The target is a multi-ubiquitin domain-containing protein from Eubacteriales, or possibly one domain of it. The site spans helices, strands and loops, mixing charged side chains with hydrophobic ones.

Target sequence: MNNLNNINNNPDLHKKGTIIIVNGRSIETFEKKLTFEQIVQLAFNEYTPSESTVYTVTYSKNEHDKGMLTEGDVITVRKELVFNVTKTSRS

Starting antibody Fv: VH: DVKLVESGGGLVKLGGSLKLSCAASGFKISFYAMSWVRQTPEKRLELVAVIGSVDGDTYYPDTVKGRFTISRDNAQNTLYLQMSSLKSEDTALYYCARENLMIGPAFDYWGQGTTLTVSS VL: DVVMTQTPLSLPVSLGDQASISCRSSQSLLDSNGNTMLHWYLQKPGQSPKLLIYKASIRFSGVPDRFSGSGSGTDFTLKISRVEAEDLGVYFCSQTLGQLTTFGGGTKLEIK

Here is the predicted structure of the unmutated complex.
């Protein structure tokens, strides 16, 4: 629990961006959380799932902080979190 | 093609209420933080409401806090601004605006605006 | 709130002139990642604002290279190397370092 509950009303409080890595690119995000769909949007500047288009998202920061996201999942943004996003076409 | 279209403006008496809408197309409104920004008759730009993309957290300047409520309907891809206890200083052209997911809180697309006039 | 002050309020020019617009903030706009959270918009007559420059110096997609932004800390400048007719309108700076965006009062670029 953050002991800074009233700091958001402080006029000097700065909005802070967090650096994450998406497909090898450093991206600054101001979101506290990102959805699977938002991460795909960050990777490809699109999110257009269909019967023939499937996206895969994995994340990693260290050996104890890694996994896969599926549609509808939400991840809390953490400094230098690494995402690998693939777009797969199926017939 | 990204498009934002505001509607619902009009003439309202002091103390009245009005709800503005912003229809979005070309993107899913749930993927982006969205804002209402007004332009006063003096041409000043003022942010009046923000809604976050994931948690839907809302933020308001003190000038409208408690009187204005931002919301959205993801199924209709529409952003709303519910305004109550309207004052003469609320007279303005109201824009909806989208934050760019890649560059942060700067607004990459704006609608054409809808006008609210508050009369005595 | 972070107060944004623009000068001049009006900037009359001839087409082909260089133009320079100033924006000052009441506090530093440098964030903890080394980015300057200062942005520029152009509002052409009868239109909504459009993003030109973000993070002080980066041109948004489709913005001609005759537009450039510079500055750091609290003092910022937008320059137009050769003004064209489509550049006329009102320029606004804004800050997004604080929780709530605030805007400068605008600078009208117009033909003298």

Binder residues carry HC (heavy chain) or LC (light chain), and all others belong to the target. Numbering is sequential along each chain. Nothing here is measured: both structures and effects come from computational prediction.

The heavy chain starts out facing Lys33 and the helix bearing Glu37, Gln38, Gln41 and Leu42. The light chain faces His14, Lys15 and Glu28, and both reach Phe30. Each design adds mutations to the template, meaning the best design so far.

## Design 1: CDR-H1, H2 and L1

Problem: Is HC F31Y + HC D55S + LC N33K predicted to bind less well than the template?

Solution: Yes, far less well. In the template, HC Phe31 rests against Glu37 and Tyr47, HC Asp55 forms a salt bridge with Lys33, and LC Asn33 hydrogen-bonds to Glu28 and the Gly17 backbone. Serine cannot keep that salt bridge, but with no reliable placement for the variant, any of the mutations could be responsible.

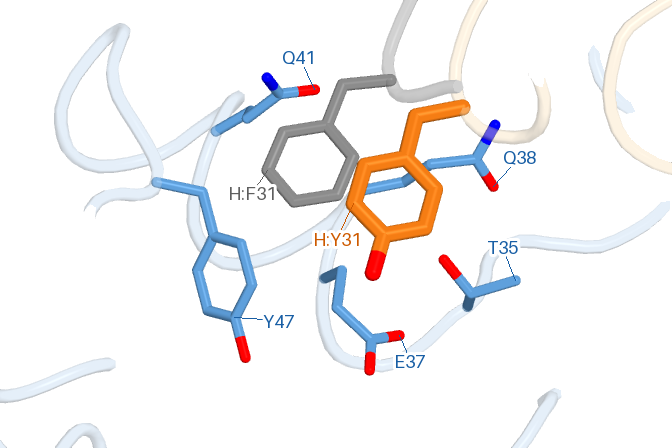
HC F31Y near Glu37, Gln38 and Tyr47, with the old side chain gray, the new one orange and target residues blue. The close-ups each come from a single predicted structure, whose polar contacts are dashed; the description keeps to bonds found in a majority of the models.

## Design 2: CDR-H3

Problem: True or false: with HC I103F + HC A106P, predicted binding falls below the template's.

Solution: False; it improves, and this becomes the template. HC Ile103 grazes Phe30, and its phenylalanine replacement grazes Glu28 as well. Neither residue at HC 106 touches the target steadily. These contacts explain little, though proline may stiffen the loop.

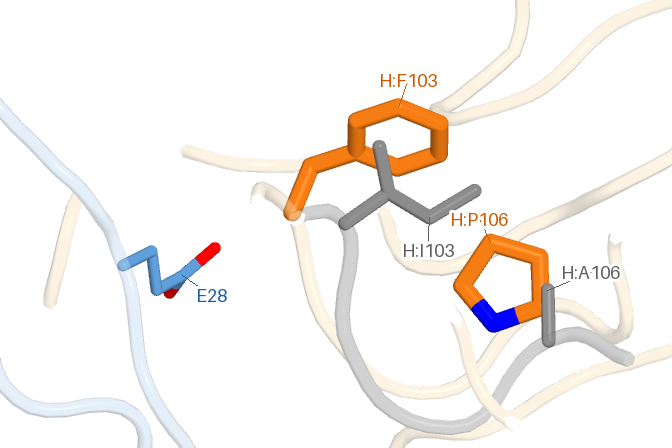
HC I103F + HC A106P, shown with Glu28.

## Design 3: CDR-H1 and L3

Problem: Summarise the predicted effect of HC F31D + LC L97V.

Solution: Sharply reduced binding, with no dependable pose. HC Phe31 lies across Glu37, Gln38, Gln41 and Tyr47, so aspartate would trade that packing for a negative charge near Glu37. LC Leu97 leans on His14 and forms a backbone hydrogen bond with Lys15, and the shorter valine may fit there poorly.

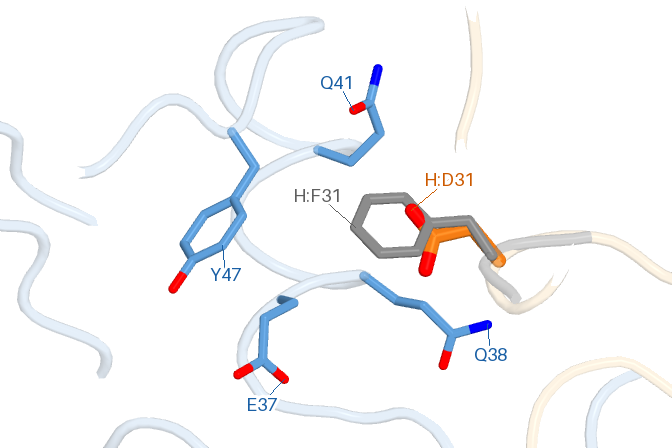
HC F31D overlaid on the template's pose, near Glu37, Gln38 and Tyr47.

## Design 4: CDR-H3 and L3

Problem: What happens to predicted binding with HC L101Q + LC G98L?

Solution: It likely stays put, and so does the template. HC 101 gives up packing against Leu42 and merely brushes Glu28. Meanwhile, LC Leu98 packs against His14, which glycine only skims, and LC Gln99 settles against Leu13 and Lys15. The gains may offset the loss.

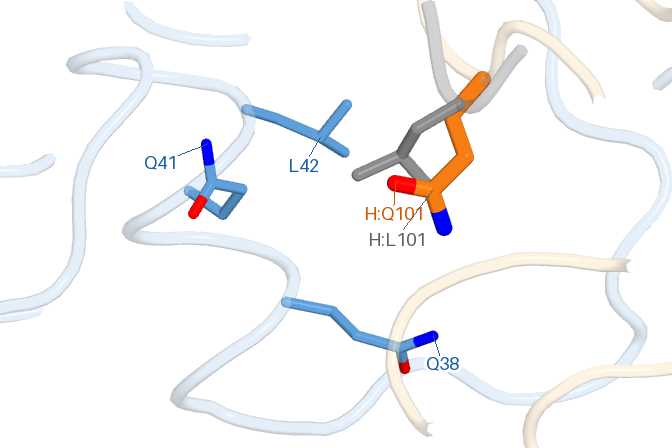
HC L101Q near Gln38, Gln41 and Leu42.

## Design 5: CDR-H1 and H3

Problem: Is HC Y32F + HC E99H predicted to be harmful or helpful?

Solution: Very harmful, apparently, leaving the binder's position uncertain. HC Tyr32 only grazes Gln41, while HC Glu99 forms a salt bridge with Lys15. Histidine lacks the negative charge for that pairing, a plausible cause, although losing the tyrosine hydroxyl could also matter.

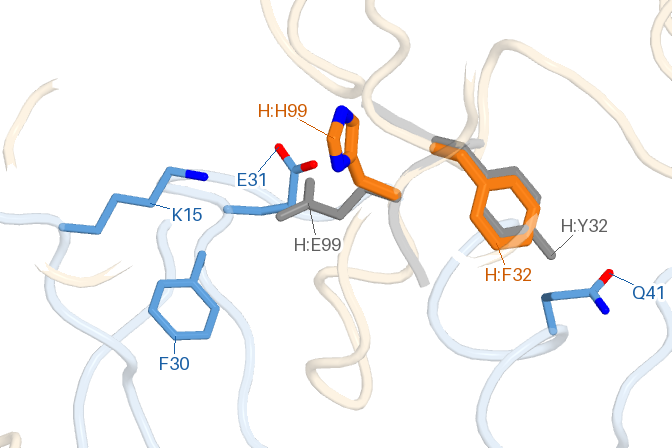
HC Y32F + HC E99H overlaid on the template's pose, near Lys15, Phe30 and Gln41.

## Design 6: CDR-H1

Problem: I need predicted binding at least as good as the template's. Does HC S30N + HC Y32I clear that bar?

Solution: No, it falls far short, and no trustworthy complex emerges. HC Ser30 and HC Tyr32 only skim Gln38 and Gln41, respectively, so their contacts hardly explain the drop. They may instead support the loop's shape.

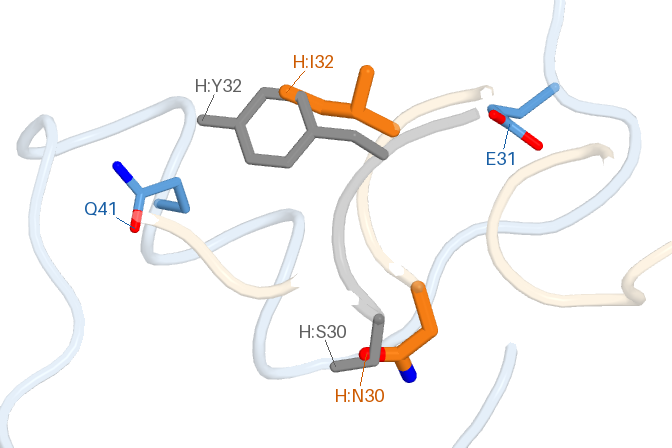
HC S30N + HC Y32I overlaid on the template's pose, near Glu31 and Gln41.

## Design 7: CDR-H2

Problem: Is HC S53Y + HC V54Y expected to bind less well than the template?

Solution: Yes, by a wide margin, and it cannot be placed with confidence. HC Ser53 hydrogen-bonds to Glu31 and Gln38, while HC Val54 nestles against Lys33, Leu34 and Thr35. Bulky rings probably crowd a spot where small side chains already reach the target.

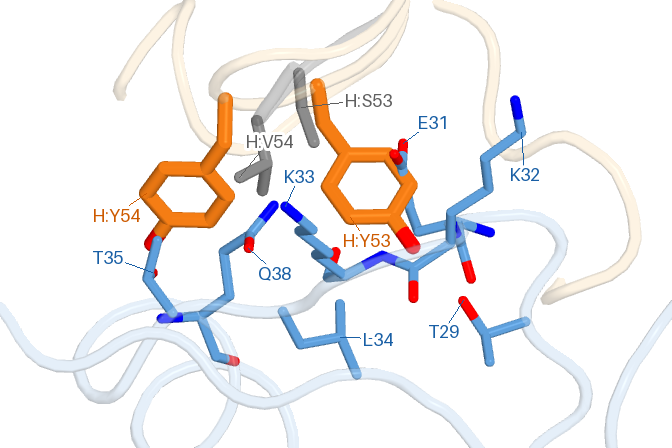
HC S53Y + HC V54Y overlaid on the template's pose, near Glu31, Lys33, Thr35 and Gln38.

## Design 8: CDR-H1, L1 and L3

Problem: True or false: HC Y32Q + LC D31G + LC L97I weakens predicted binding.

Solution: True, severely, and the pose is unresolved. Removing LC Asp31 should ease repulsion from Glu28, but any benefit is hidden. Glycine may loosen that loop, or the cost may come from replacing HC Tyr32 by Gln41 or LC Leu97 against His14.

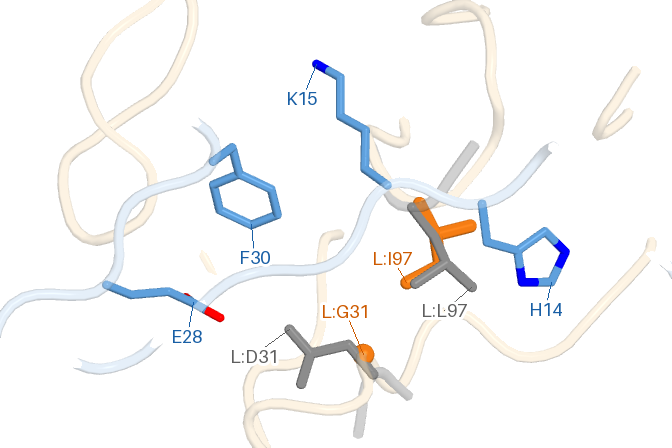
LC D31G + LC L97I overlaid on the template's pose, near His14, Lys15 and Glu28.

## Design 9: CDR-H2, H3 and L3

Problem: Summarise the predicted consequence of HC D55S + HC F103I + LC L97I.

Solution: Much weaker binding, without a credible pose. The design removes the charge pairing with Lys33, undoes part of Design 2 and reshapes the side chain against His14. HC D55S and LC L97I have each appeared in an earlier setback, but never alone.

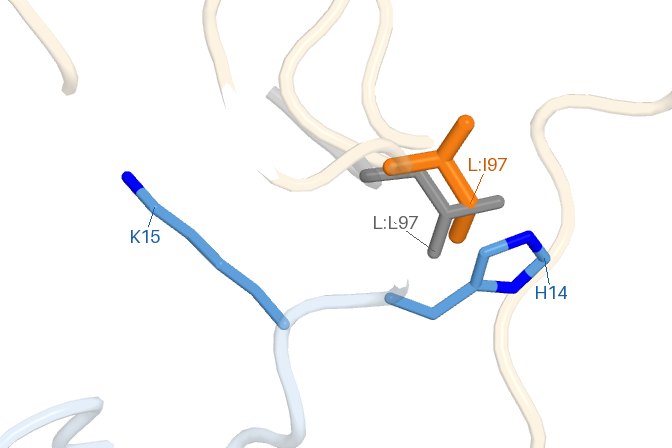
LC L97I overlaid on the template's pose, near His14 and Lys15.

## Design 10: CDR-H3 and L3

Problem: What happens to predicted binding with HC L101I + LC G98D?

Solution: It likely drops steeply, and the binder finds no convincing position. HC Leu101 packs against Leu42, and LC Gly98 skims Leu13, His14 and Lys15. Both positions tolerate change in Design 4, so the trouble may be specific: isoleucine's branching near the backbone, or aspartate's charge in close quarters.

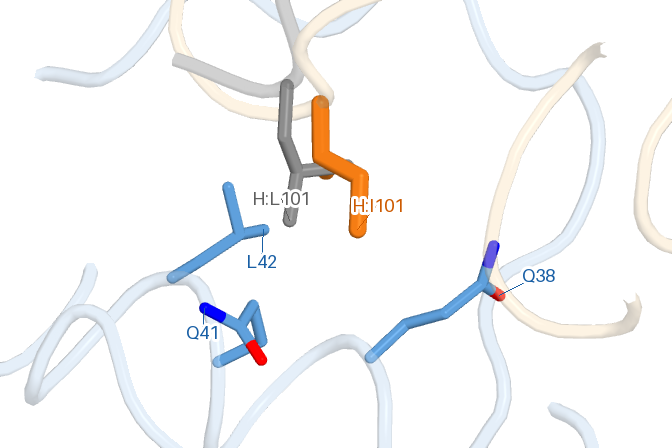
HC L101I near Gln38, Gln41 and Leu42.

## Design 11: CDR-H2 and L3

Problem: Is HC D57E + LC G98R expected to help or harm?

Solution: Harm, apparently, and badly, with no reliable pose. HC Asp57 forms a salt bridge with Lys32; glutamate keeps the charge but changes its reach. Arginine at LC 98 would bring a positive charge near Lys15. Either could disturb the fit.

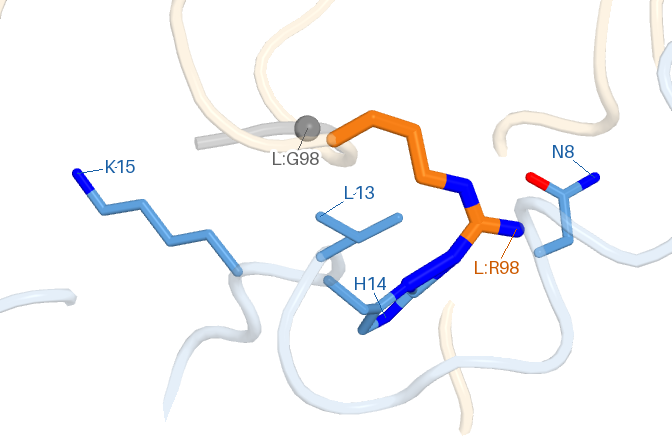
LC G98R near Leu13, His14 and Lys15.

## Design 12: CDR-L1 and L3

Problem: Does LC M37T + LC T96M + LC L97M at least match the template's predicted binding?

Solution: No, it falls well short. LC Thr37 loses methionine's packing against Phe30, and LC 96 still only grazes Lys15. LC Met97 loses both the His14 packing and the backbone bond to Lys15, and HC Glu99's salt bridge to Lys15 disappears too. The hold on that target loop seems to unravel.

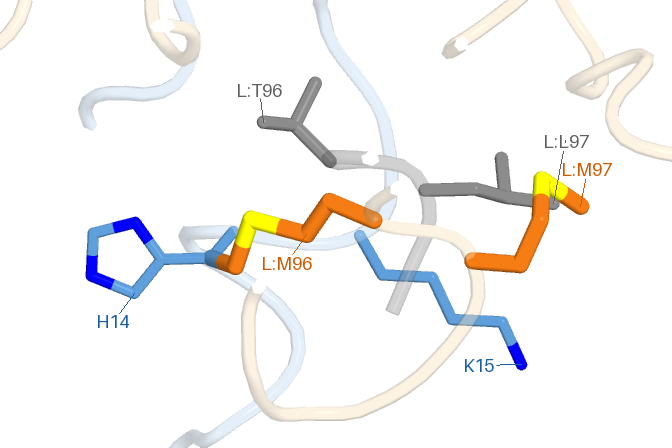
LC T96M + LC L97M near His14 and Lys15, with the old binder overlaid on the new pose.

## Design 13: CDR-H1 and H3

Problem: Is HC F31L + HC P105I predicted to bind less well than the template?

Solution: No, far better, making it the new template. HC Leu31 keeps the packing against Glu37 and Gln38 and the backbone bond to Gln38, but lets go of Gln41 and Tyr47. HC Ile105 loses proline's contact with Phe30.

The gain probably comes from a shift in pose. HC Lys28 now packs against Glu37 and forms a salt bridge with it, and HC Leu101 leaves Leu42 and makes a backbone hydrogen bond to Thr29. These apparently outweigh the losses, which include LC Lys55's salt bridge with Glu28.

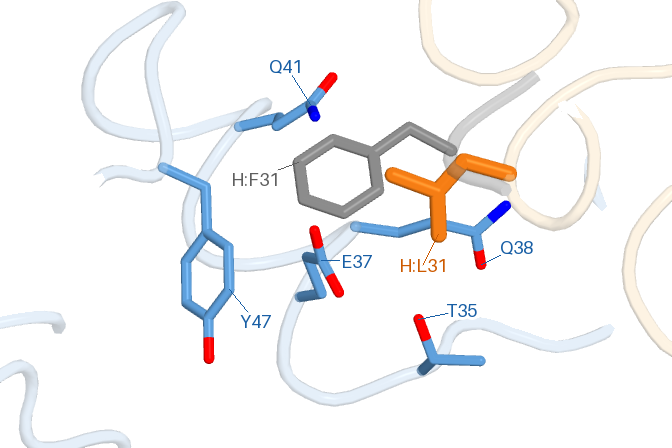
HC F31L near Glu37, Gln38, Gln41 and Tyr47.

## Design 14: CDR-H1

Problem: True or false: HC K28Y + HC Y32N lowers predicted binding.

Solution: True, greatly. HC Tyr28 only brushes Tyr47 and cannot replace lysine's salt bridge with Glu37. The shorter HC Asn32 loses the hydrogen bond that tyrosine now makes to Gln41. HC Leu101's backbone bond to Glu31 also goes, and LC Lys55's renewed pairing with Glu28 evidently cannot compensate.

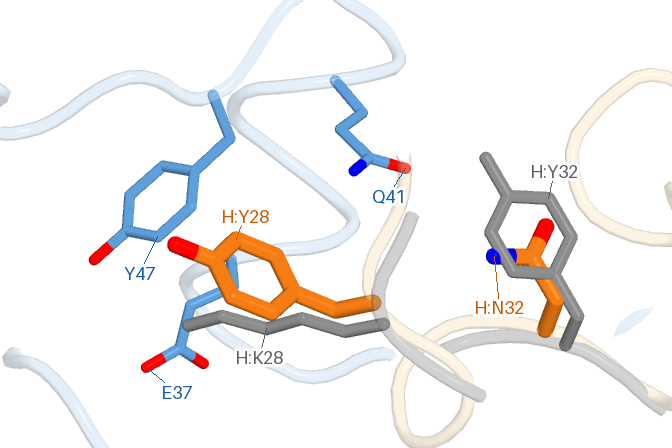
HC K28Y + HC Y32N near Glu37, Gln41 and Tyr47.

## Design 15: CDR-H3, L1 and L3

Problem: Summarise the predicted effect of HC M102Q + LC S32Y + LC Q99L.

Solution: Greatly reduced binding. LC Tyr32, LC Leu99 and LC Asn33 all gain packing, including against Lys16, Leu13 and Ile19, respectively. But HC Gln102 keeps only the Leu42 contact, losing methionine's Gln38 packing and backbone bond to Thr29. HC Leu101's backbone bond to Glu31 and LC Lys55's packing against Phe30 vanish too. Extra contact at the edge seems a poor trade for the centre.

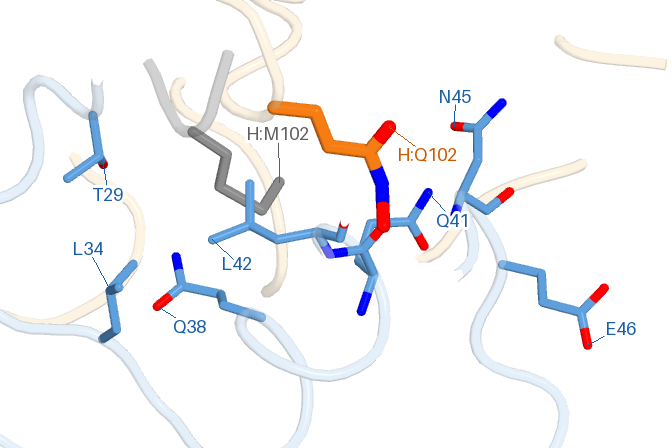
HC M102Q near Thr29, Gln38 and Leu42.

## Design 16: CDR-H3, L1 and L3

Problem: What happens to predicted binding with HC F103V + LC M37F + LC Q99Y?

Solution: It likely goes up, and this becomes the template. HC Val103 only skims Ile27 and Leu42, where phenylalanine packs. LC Phe37 keeps the Phe30 contact, now between aromatic rings, and LC Tyr99 swaps a backbone bond to Leu13 for packing against Lys15.

Elsewhere, LC Asn35 gains packing against Phe30 and HC Met102 against Gln41, while HC Lys28's packing against Glu37 and HC Leu101's bond to Thr29 lapse. Better enclosure of Phe30 may help, but no single mutation can be credited.

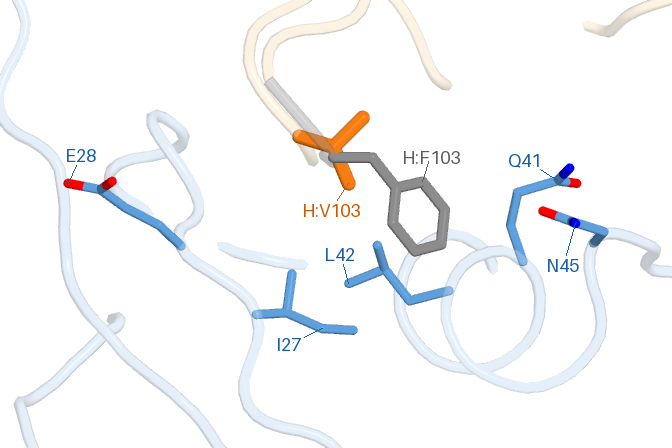
HC F103V near Ile27, Glu28 and Leu42.

## Design 17: CDR-L1 and L3

Problem: Is LC F37L + LC L100I predicted to be harmful or helpful?

Solution: Neither, apparently, so the template stays. LC Leu37 still packs against Phe30, suggesting that a sizeable hydrophobic side chain suffices. LC 100 loses only faint contact with Ile7 and Asn8, while HC Lys28's packing against Glu37 and HC Leu101's bond to Thr29 return.

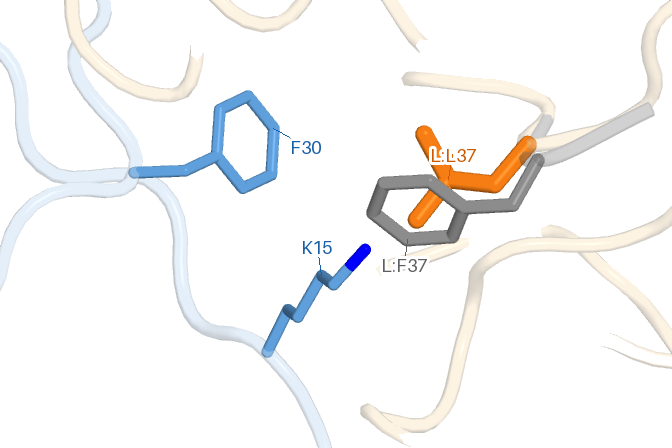
LC F37L near Lys15 and Phe30.

## Design 18: CDR-H1 and H2

Problem: Does HC L31E + HC Y59R meet the bar of the template's predicted binding?

Solution: No, it falls short. HC Glu31 keeps its Gln38 contacts and, along with HC Tyr32, gains a hydrogen bond to Gln41. However, it stops packing against Glu37, perhaps through charge repulsion. HC Arg59 loses tyrosine's contact with Ile7. Also gone are HC Ser53's bond to Gln38, HC Val54's packing against Thr35 and LC Leu97's backbone bond to Lys15.

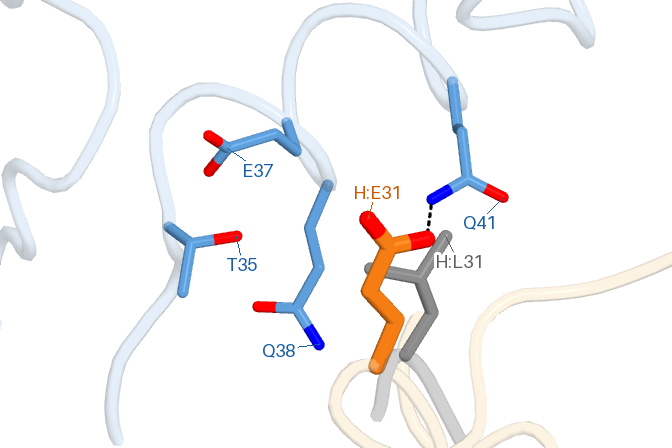
HC L31E near Glu37, Gln38 and Gln41.

## What this target wants

The best overall is Design 16, confidently modelled and predicted to bind far better than the starting antibody. Relative to the start, it carries HC F31L + HC I103V + HC P105I + HC A106P + LC M37F + LC Q99Y.

Final sequence: VH: DVKLVESGGGLVKLGGSLKLSCAASGFKISLYAMSWVRQTPEKRLELVAVIGSVDGDTYYPDTVKGRFTISRDNAQNTLYLQMSSLKSEDTALYYCARENLMVGIPFDYWGQGTTLTVSS VL: DVVMTQTPLSLPVSLGDQASISCRSSQSLLDSNGNTFLHWYLQKPGQSPKLLIYKASIRFSGVPDRFSGSGSGTDFTLKISRVEAEDLGVYFCSQTLGYLTTFGGGTKLEIK

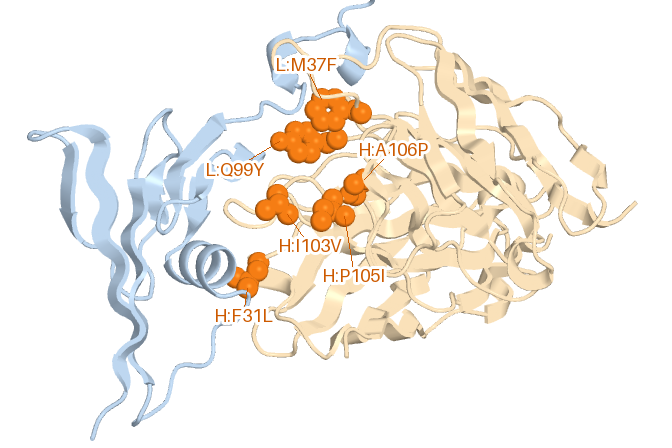
The final complex, with the target pale blue, the binder pale orange and side chains changed from the start as orange spheres.

The predictions favor a hydrophobic centre: HC Leu101 and phenylalanine or leucine at LC 37 against Phe30, and HC Met102 against Gln38, Gln41 and Leu42. Backbone hydrogen bonds from CDR-H3 to Thr29, Phe30 and Glu31 secure it.

Around that centre, they favor complementary charges: HC Lys28 for Glu37, HC Asp55 for Lys33 and HC Glu99 for Lys15. They also favor nonpolar leucine at HC 31, tyrosine at HC 32, small residues at HC 53 and 54, asparagines at LC 33 and 35 for Glu28, and LC Leu97 against His14.

Designs with acids at HC 31, charges at LC 98, bulky rings at HC 53 and 54, or replacements for HC Tyr32 or LC Leu97 all fare worse in the predictions. Because mutations always come in groups here, these are patterns to avoid rather than proven individual effects.